The target is an HTH deoR-type domain-containing protein, possibly a single domain of it. The site spans a helical face and the neighbouring strands and loops, and the binder is a nanobody.

Target sequence: MAVDFYKDRFTEENLKKSGLNERQIKAVIYVKEKRKITNRDYQKEFSVSRQTATRDLTELVEKKLFKLQGTGKRDISYLLRAEQMRHK

Starting nanobody: QVQLQESGGGLVQAGGSLRLSCAASGSTDSIVVVGWYRQAPGKQRELVAVIDDGGSDYADSVKGRFTISRDNAKNTVYLQMDSLRPEDTAVYYCNALSTDSSLGKYWGQGTQVTVSS

Numbering is sequential along each chain. Initially, the binder's CDR2 and framework lie against target helix residues from Arg50 to Glu62, while CDR1 and CDR3 reach target Leu68 and the loop beyond it. All structures and outcomes here are computed, with each verdict resting on the score of a predicted interface and none on an experiment. Each round is compared with the reference, the best design so far.

## Round 1: Val32 and Gly54

The binder's replacements are valine 32 to threonine in CDR1 and glycine 54 to serine in CDR2. Val32 rests against target Leu68 and Ile76, and Gly54 makes a backbone hydrogen bond to target Gln51.

The modelled interface deteriorates, and the pair is dropped. No reliable pose emerges, so contacts cannot show which replacement is responsible.

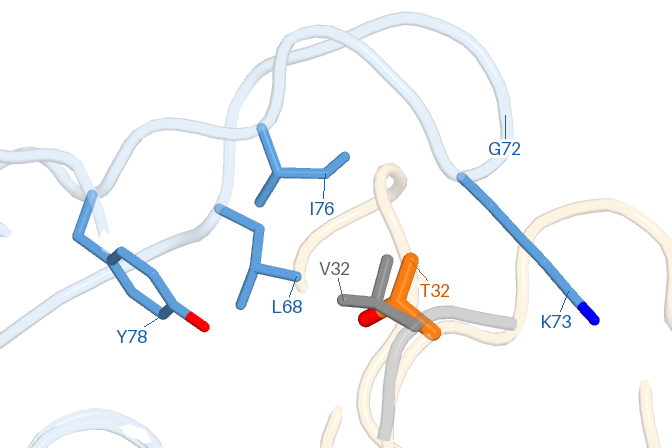
Valine 32 to threonine near target Leu68 and Ile76, with the old side chain gray, the new one orange and target residues blue. In every panel, a dashed line is a polar contact in that particular model; the description keeps to bonds found in a majority of the models.

## Round 2: Thr99

In CDR3, the replacement is threonine 99 to leucine. Thr99 touches target Leu68 and Gly70 and hydrogen-bonds to the Gly72 backbone.

The change is predicted to be tolerated, without a clear gain, so the reference stays. Leu99 lies against target Gly70, Gly72 and Ile76, and binder Leu103 now meets target Arg81. The new packing may offset the lost hydrogen bond.

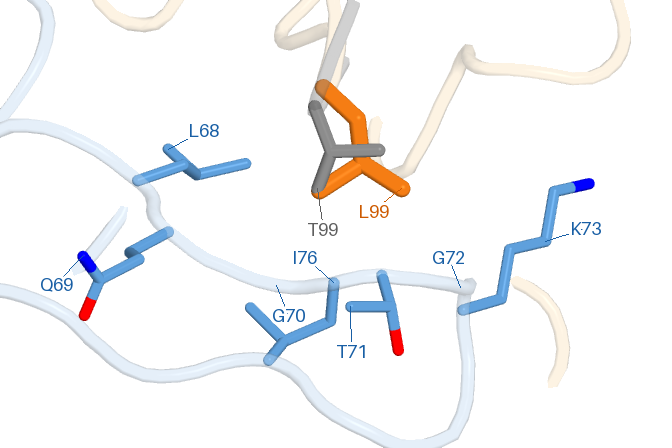
Threonine 99 to leucine, with target Leu68, Gly70, Gly72 and Ile76.

## Round 3: Asp29 and Asp52

This round combines aspartate 29 to serine in CDR1 with aspartate 52 to threonine in CDR2. Asp29 only grazes target Lys73. Asp52 forms a salt bridge with target Arg50 and both touches and hydrogen-bonds to Thr54.

The pair is predicted to be very damaging and is discarded. The binder's placement becomes uncertain. Losing the salt bridge is a plausible cause, though neither replacement is tested alone.

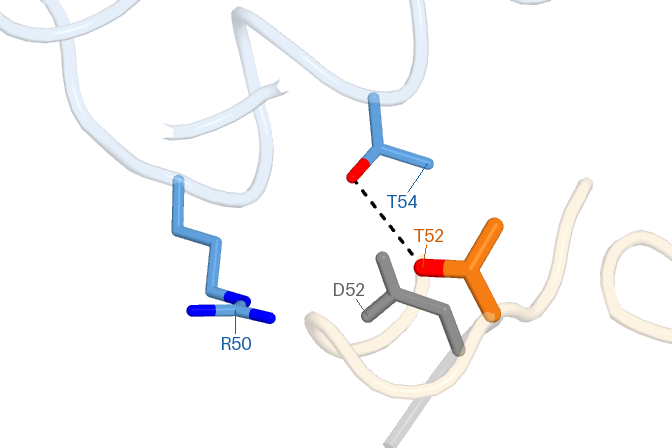
Aspartate 52 to threonine beside target Arg50 and Thr54.

## Round 4: Asp53 and Gly55

CDR2 takes two replacements, aspartate 53 to arginine and glycine 55 to methionine. Asp53 makes a salt bridge with target Lys73, while Gly55 brushes target Gln51.

By the score, the variant is far inferior, and the reference stands. There is no dependable pose. Arginine might repel target Lys73, but methionine's added bulk could also contribute.

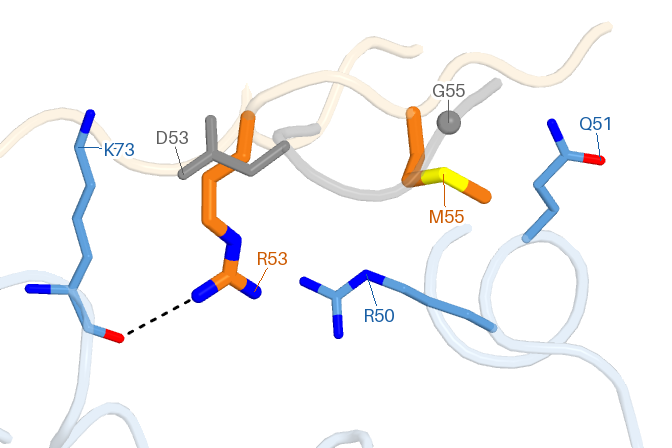
Aspartate 53 to arginine and glycine 55 to methionine, with target Arg50, Gln51 and Lys73.

## Round 5: Histidine at 52

The sole replacement is aspartate 52 to histidine, at the CDR2 position that engages target Arg50 and Thr54.

This design is predicted to bind much worse and is set aside. It cannot be placed with confidence. A larger, mostly neutral ring is probably a poor substitute for a carboxylate beside arginine.

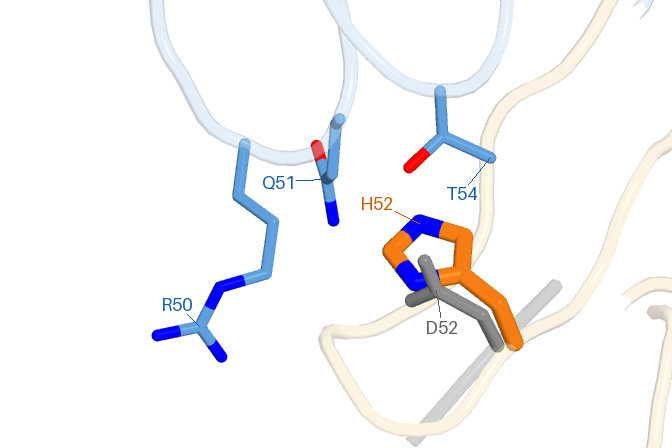
Aspartate 52 to histidine near target Arg50, Gln51 and Thr54.

## Round 6: Asparagine at 52

Changing aspartate 52 to asparagine puts a neutral amide of similar size in place of the acid facing target Arg50 and Thr54.

The replacement is predicted to be harmful, though less so than histidine, and Asp52 stays. The pose is again uncertain. Since asparagine preserves shape and can still hydrogen-bond, the negative charge itself seems to matter.

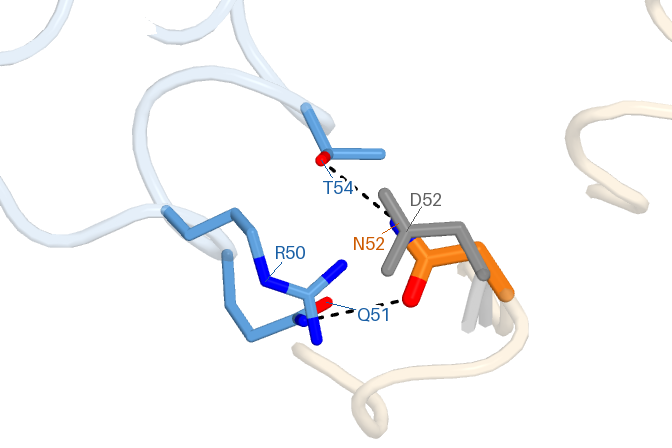
Aspartate 52 to asparagine near target Arg50, Gln51 and Thr54.

## Round 7: Val50

The replacement is valine 50 to serine in CDR2. Val50 sits against Thr54, Arg55 and Thr58 of the target helix.

The modelled interface deteriorates sharply, so valine is retained. No trustworthy pose results, but small, polar serine probably cannot supply valine's nonpolar packing.

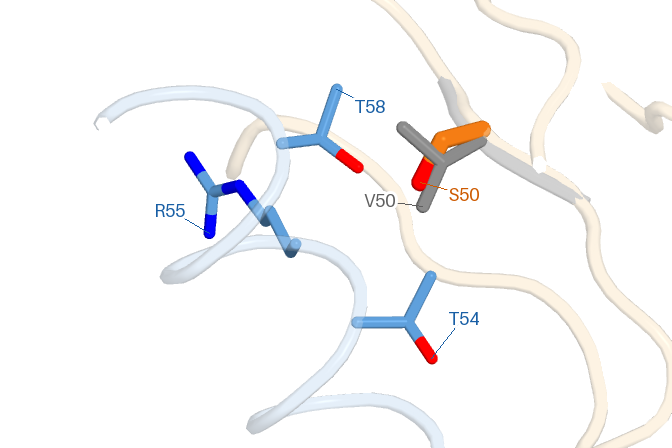
Valine 50 to serine, laid onto the reference pose, with target Thr54, Arg55 and Thr58.

## Round 8: Asp53 and Thr99

Here aspartate 53 to isoleucine in CDR2 accompanies threonine 99 to isoleucine in CDR3. Asp53 pairs with target Lys73, and Thr99 contacts target Leu68, Gly70 and Gly72.

Together they are predicted to be highly damaging, and neither is kept. The binding geometry is unresolved. Leucine's acceptability at 99 casts suspicion on the loss of Asp53, although isoleucine branches differently and may share the blame.

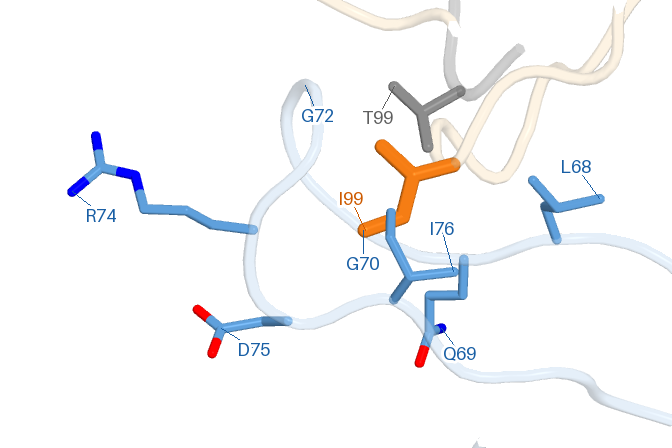
Threonine 99 to isoleucine, laid onto the reference pose, with target Leu68, Gly70, Gly72 and Ile76.

## Round 9: Val32 and Gly54

Valine 32 to methionine is paired with glycine 54 to serine. In the reference, Val32 touches target Leu68 and Ile76, and Gly54 has its backbone hydrogen bond to target Gln51.

The result is inferior by the score and is dropped. Met32 keeps valine's partners and adds target Lys73, while Ser54 meets target Arg50 through packing and a backbone hydrogen bond. However, binder Asp52 and Asp57 lose their packing against target Thr54 and Arg55, respectively, which may outweigh those gains. Ser54 also appears in round 1 but is never isolated.

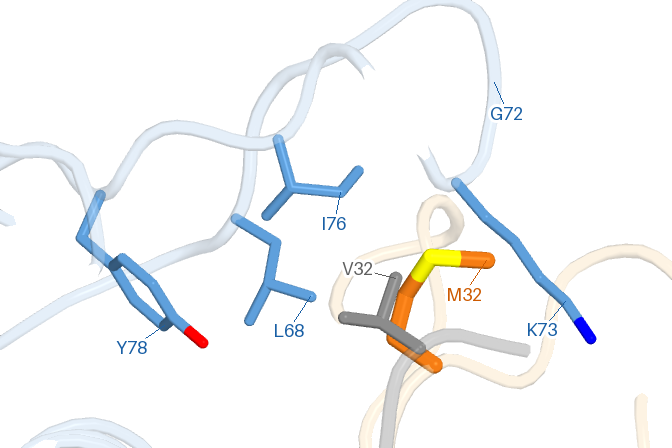
Valine 32 to methionine among target Leu68, Lys73 and Ile76.

## Round 10: Ser30

In CDR1, serine 30 to alanine removes the hydroxyl from a residue that only skims target Gly72.

It is predicted to be harmless but brings no advantage, leaving the reference unchanged. Ala30 has no consistent target contact, suggesting a peripheral position.

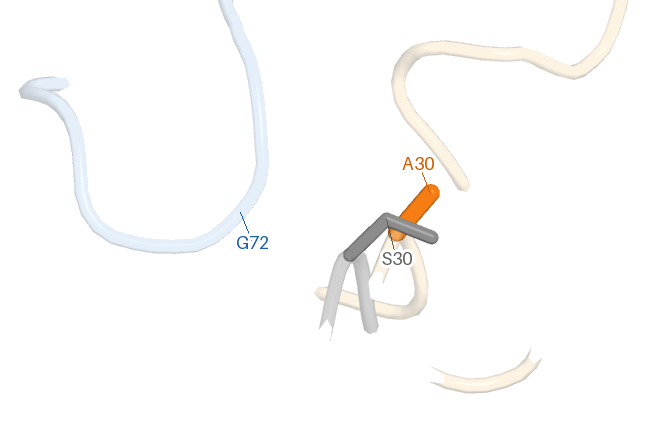
Serine 30 to alanine near target Gly72.

## Round 11: Lys105

The replacement is lysine 105 to alanine in CDR3. Lys105 hydrogen-bonds to the backbone of target Glu62.

The modelled interface improves, and this design becomes the reference. Ala105 rests against target Glu62, and the pose shifts. Binder Leu47 gains packing with target Gln51 and Thr54, as does binder Asp53 with target Lys73. Binder Val33, Tyr37 and Val50 lose theirs with target Thr54, Glu62 and Arg55, respectively. Lysine near glutamate looks attractive, but this one formed no salt bridge, and a short side chain may let the binder settle more favorably.

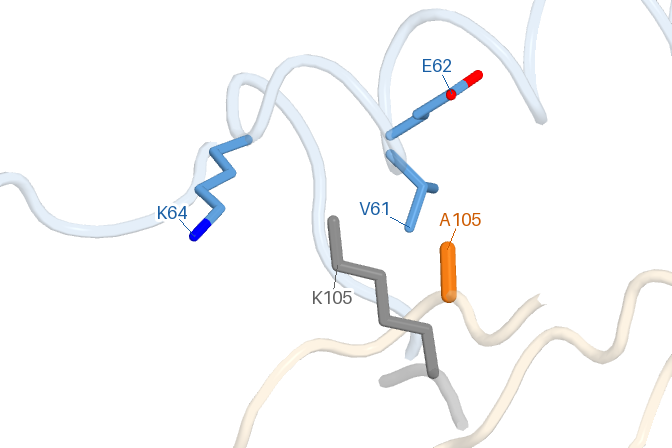
Lysine 105 to alanine, with target Val61, Glu62 and Lys64.

## Round 12: Ser98

With Ala105 in place, the replacement is serine 98 to valine in CDR3. Ser98 makes only glancing contact with target Leu68.

The variant is predicted to bind worse and is not retained. Val98 remains just as marginal, while neighbouring Thr99 loses its packing against target Gln69. A branched side chain may alter the loop's shape.

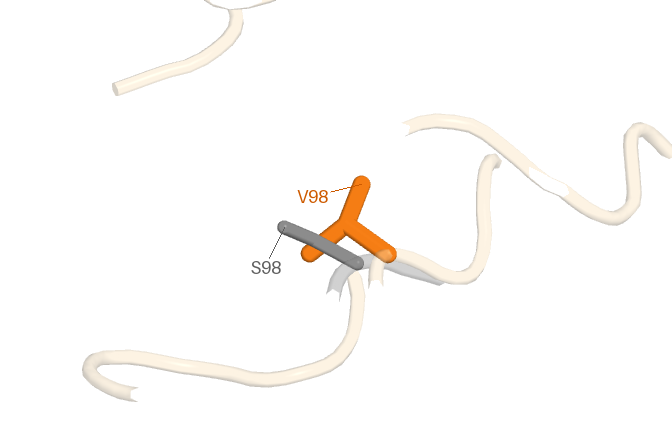
Serine 98 to valine, with no target residue close enough to be drawn.

## Round 13: Ser98 and Thr99

CDR3 receives serine 98 to tyrosine and threonine 99 to serine. Ser98 scarcely reaches target Leu68, while Thr99 in the current reference lies against target Leu68 and Gln69.

The modelled interface deteriorates greatly, and both are discarded. Tyr98 adds no real contact, and Ser99 exchanges threonine's packing for a hydrogen bond to the target Gly70 backbone. Either bulk at 98 or the missing methyl at 99 could be responsible.

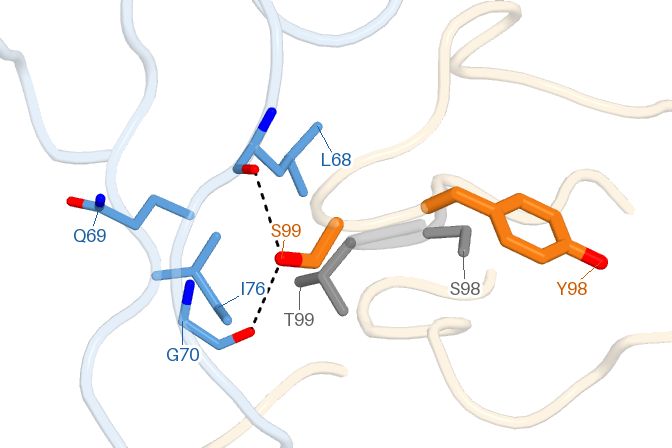
Serine 98 to tyrosine and threonine 99 to serine, with target Leu68, Gln69 and Gly70.

## Round 14: Val32 and Gly54

The replacements are valine 32 to glutamine and glycine 54 to glutamate. In the current reference, Val32 touches target Ile76, and Gly54 lightly brushes target Arg50.

The pair is predicted to be strongly advantageous and joins Ala105 in the new reference. Gln32 keeps the Ile76 contact and hydrogen-bonds to the target Gly72 backbone, while Glu54 forms a salt bridge with target Arg40. Binder Asp53 trades packing against target Lys73 for hydrogen bonds to the backbone of Arg74 and Asp75, despite approaching the latter's negative charge. Both longer side chains appear to reach new polar partners, but their contributions cannot be separated.

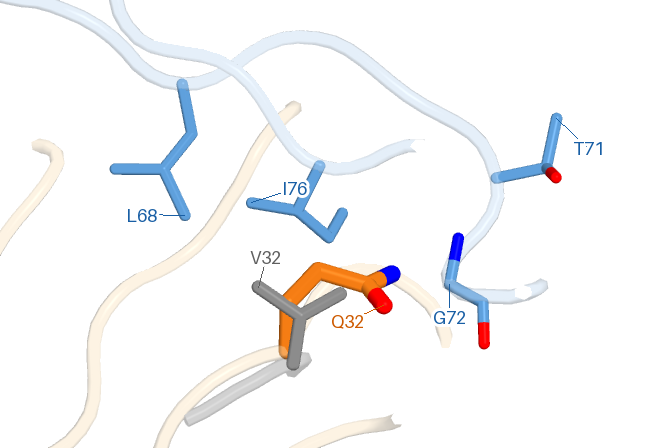
Valine 32 to glutamine, with target Leu68, Thr71, Gly72 and Ile76.

## Round 15: Gly104

Glycine 104 to alanine adds a methyl group in CDR3, where Gly104 is just within reach of target Val61 and Arg81.

The change is predicted to be harmful, so glycine stays. Ala104 has the same faint contacts, which leaves the result unexplained. The loop may need glycine's backbone freedom.

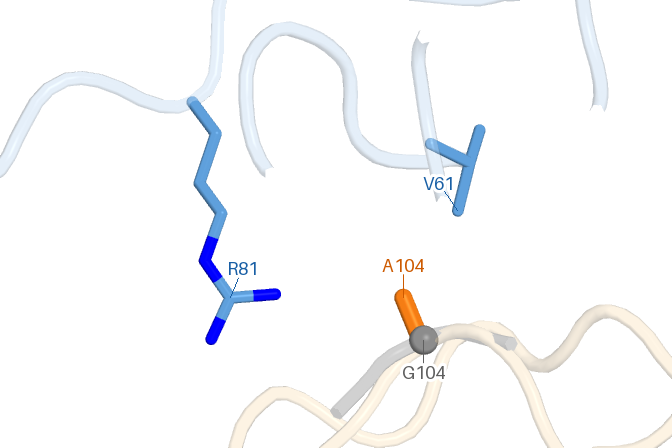
Glycine 104 to alanine near target Val61 and Arg81.

## Round 16: Ala105

The replacement is alanine 105 to histidine in CDR3. Ala105 nestles against target Val61 and Glu62.

Histidine is inferior by the score, and the reference holds. His105 keeps both partners. Binder Leu47 and Asp57 gain backbone-mediated hydrogen bonds with target Gln51, and binder Leu97 reaches target Tyr78. However, binder Gln32 loses its hydrogen bond to target Gly72, and binder Asp53 loses its Gly72 packing and Arg74 hydrogen bond. The larger residue may tilt the binder away from that target loop, consistent with alanine also outranking lysine.

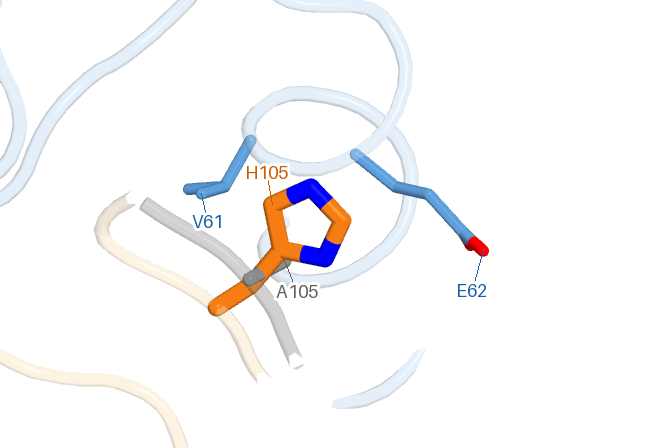
Alanine 105 to histidine beside target Val61 and Glu62.

## The resulting design

The best design comes from round 14 and carries Gln32, Glu54 and Ala105. It is far superior to the start by the score, with a confidently predicted interface.

Final nanobody: QVQLQESGGGLVQAGGSLRLSCAASGSTDSIQVVGWYRQAPGKQRELVAVIDDEGSDYADSVKGRFTISRDNAKNTVYLQMDSLRPEDTAVYYCNALSTDSSLGAYWGQGTQVTVSS

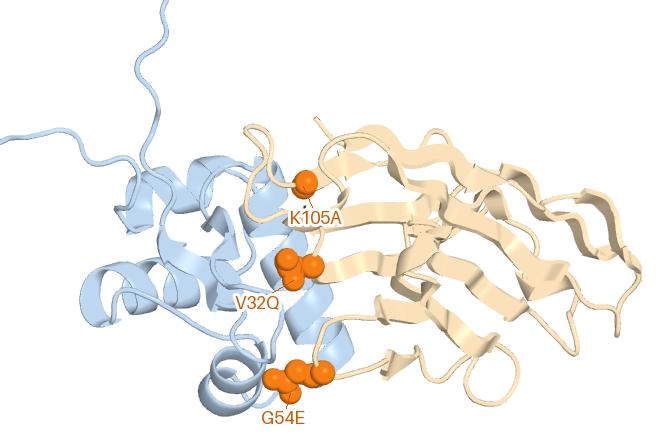
The whole final complex, with the target pale blue, the binder pale orange and side chains that differ from the start as orange spheres.

## What the target favors

The predictions favor an acidic CDR2, with Asp52 paired to target Arg50, Glu54 paired to target Arg40, and Asp53 bonded to the target loop's backbone. The evidence is clearest for Asp52, since positions 53 and 54 change only in combinations. Gln32, which arrives with Glu54, offers a long polar side chain to target Gly72 and Ile76.

They also favor nonpolar Val50 against target Thr54 and a small residue at 105 against target Val61 and Glu62. Binder Leu47, Leu97 and Trp107 add packing along the helix, though none is varied. Binder Thr99 covers target Leu68 and Gln69, and leucine is tolerated there in the starting design.

The models argue against neutralizing binder Asp52, making Val50 small and polar, or enlarging Ser98, Gly104 or Ala105. Removing the acid at 53 also looks risky.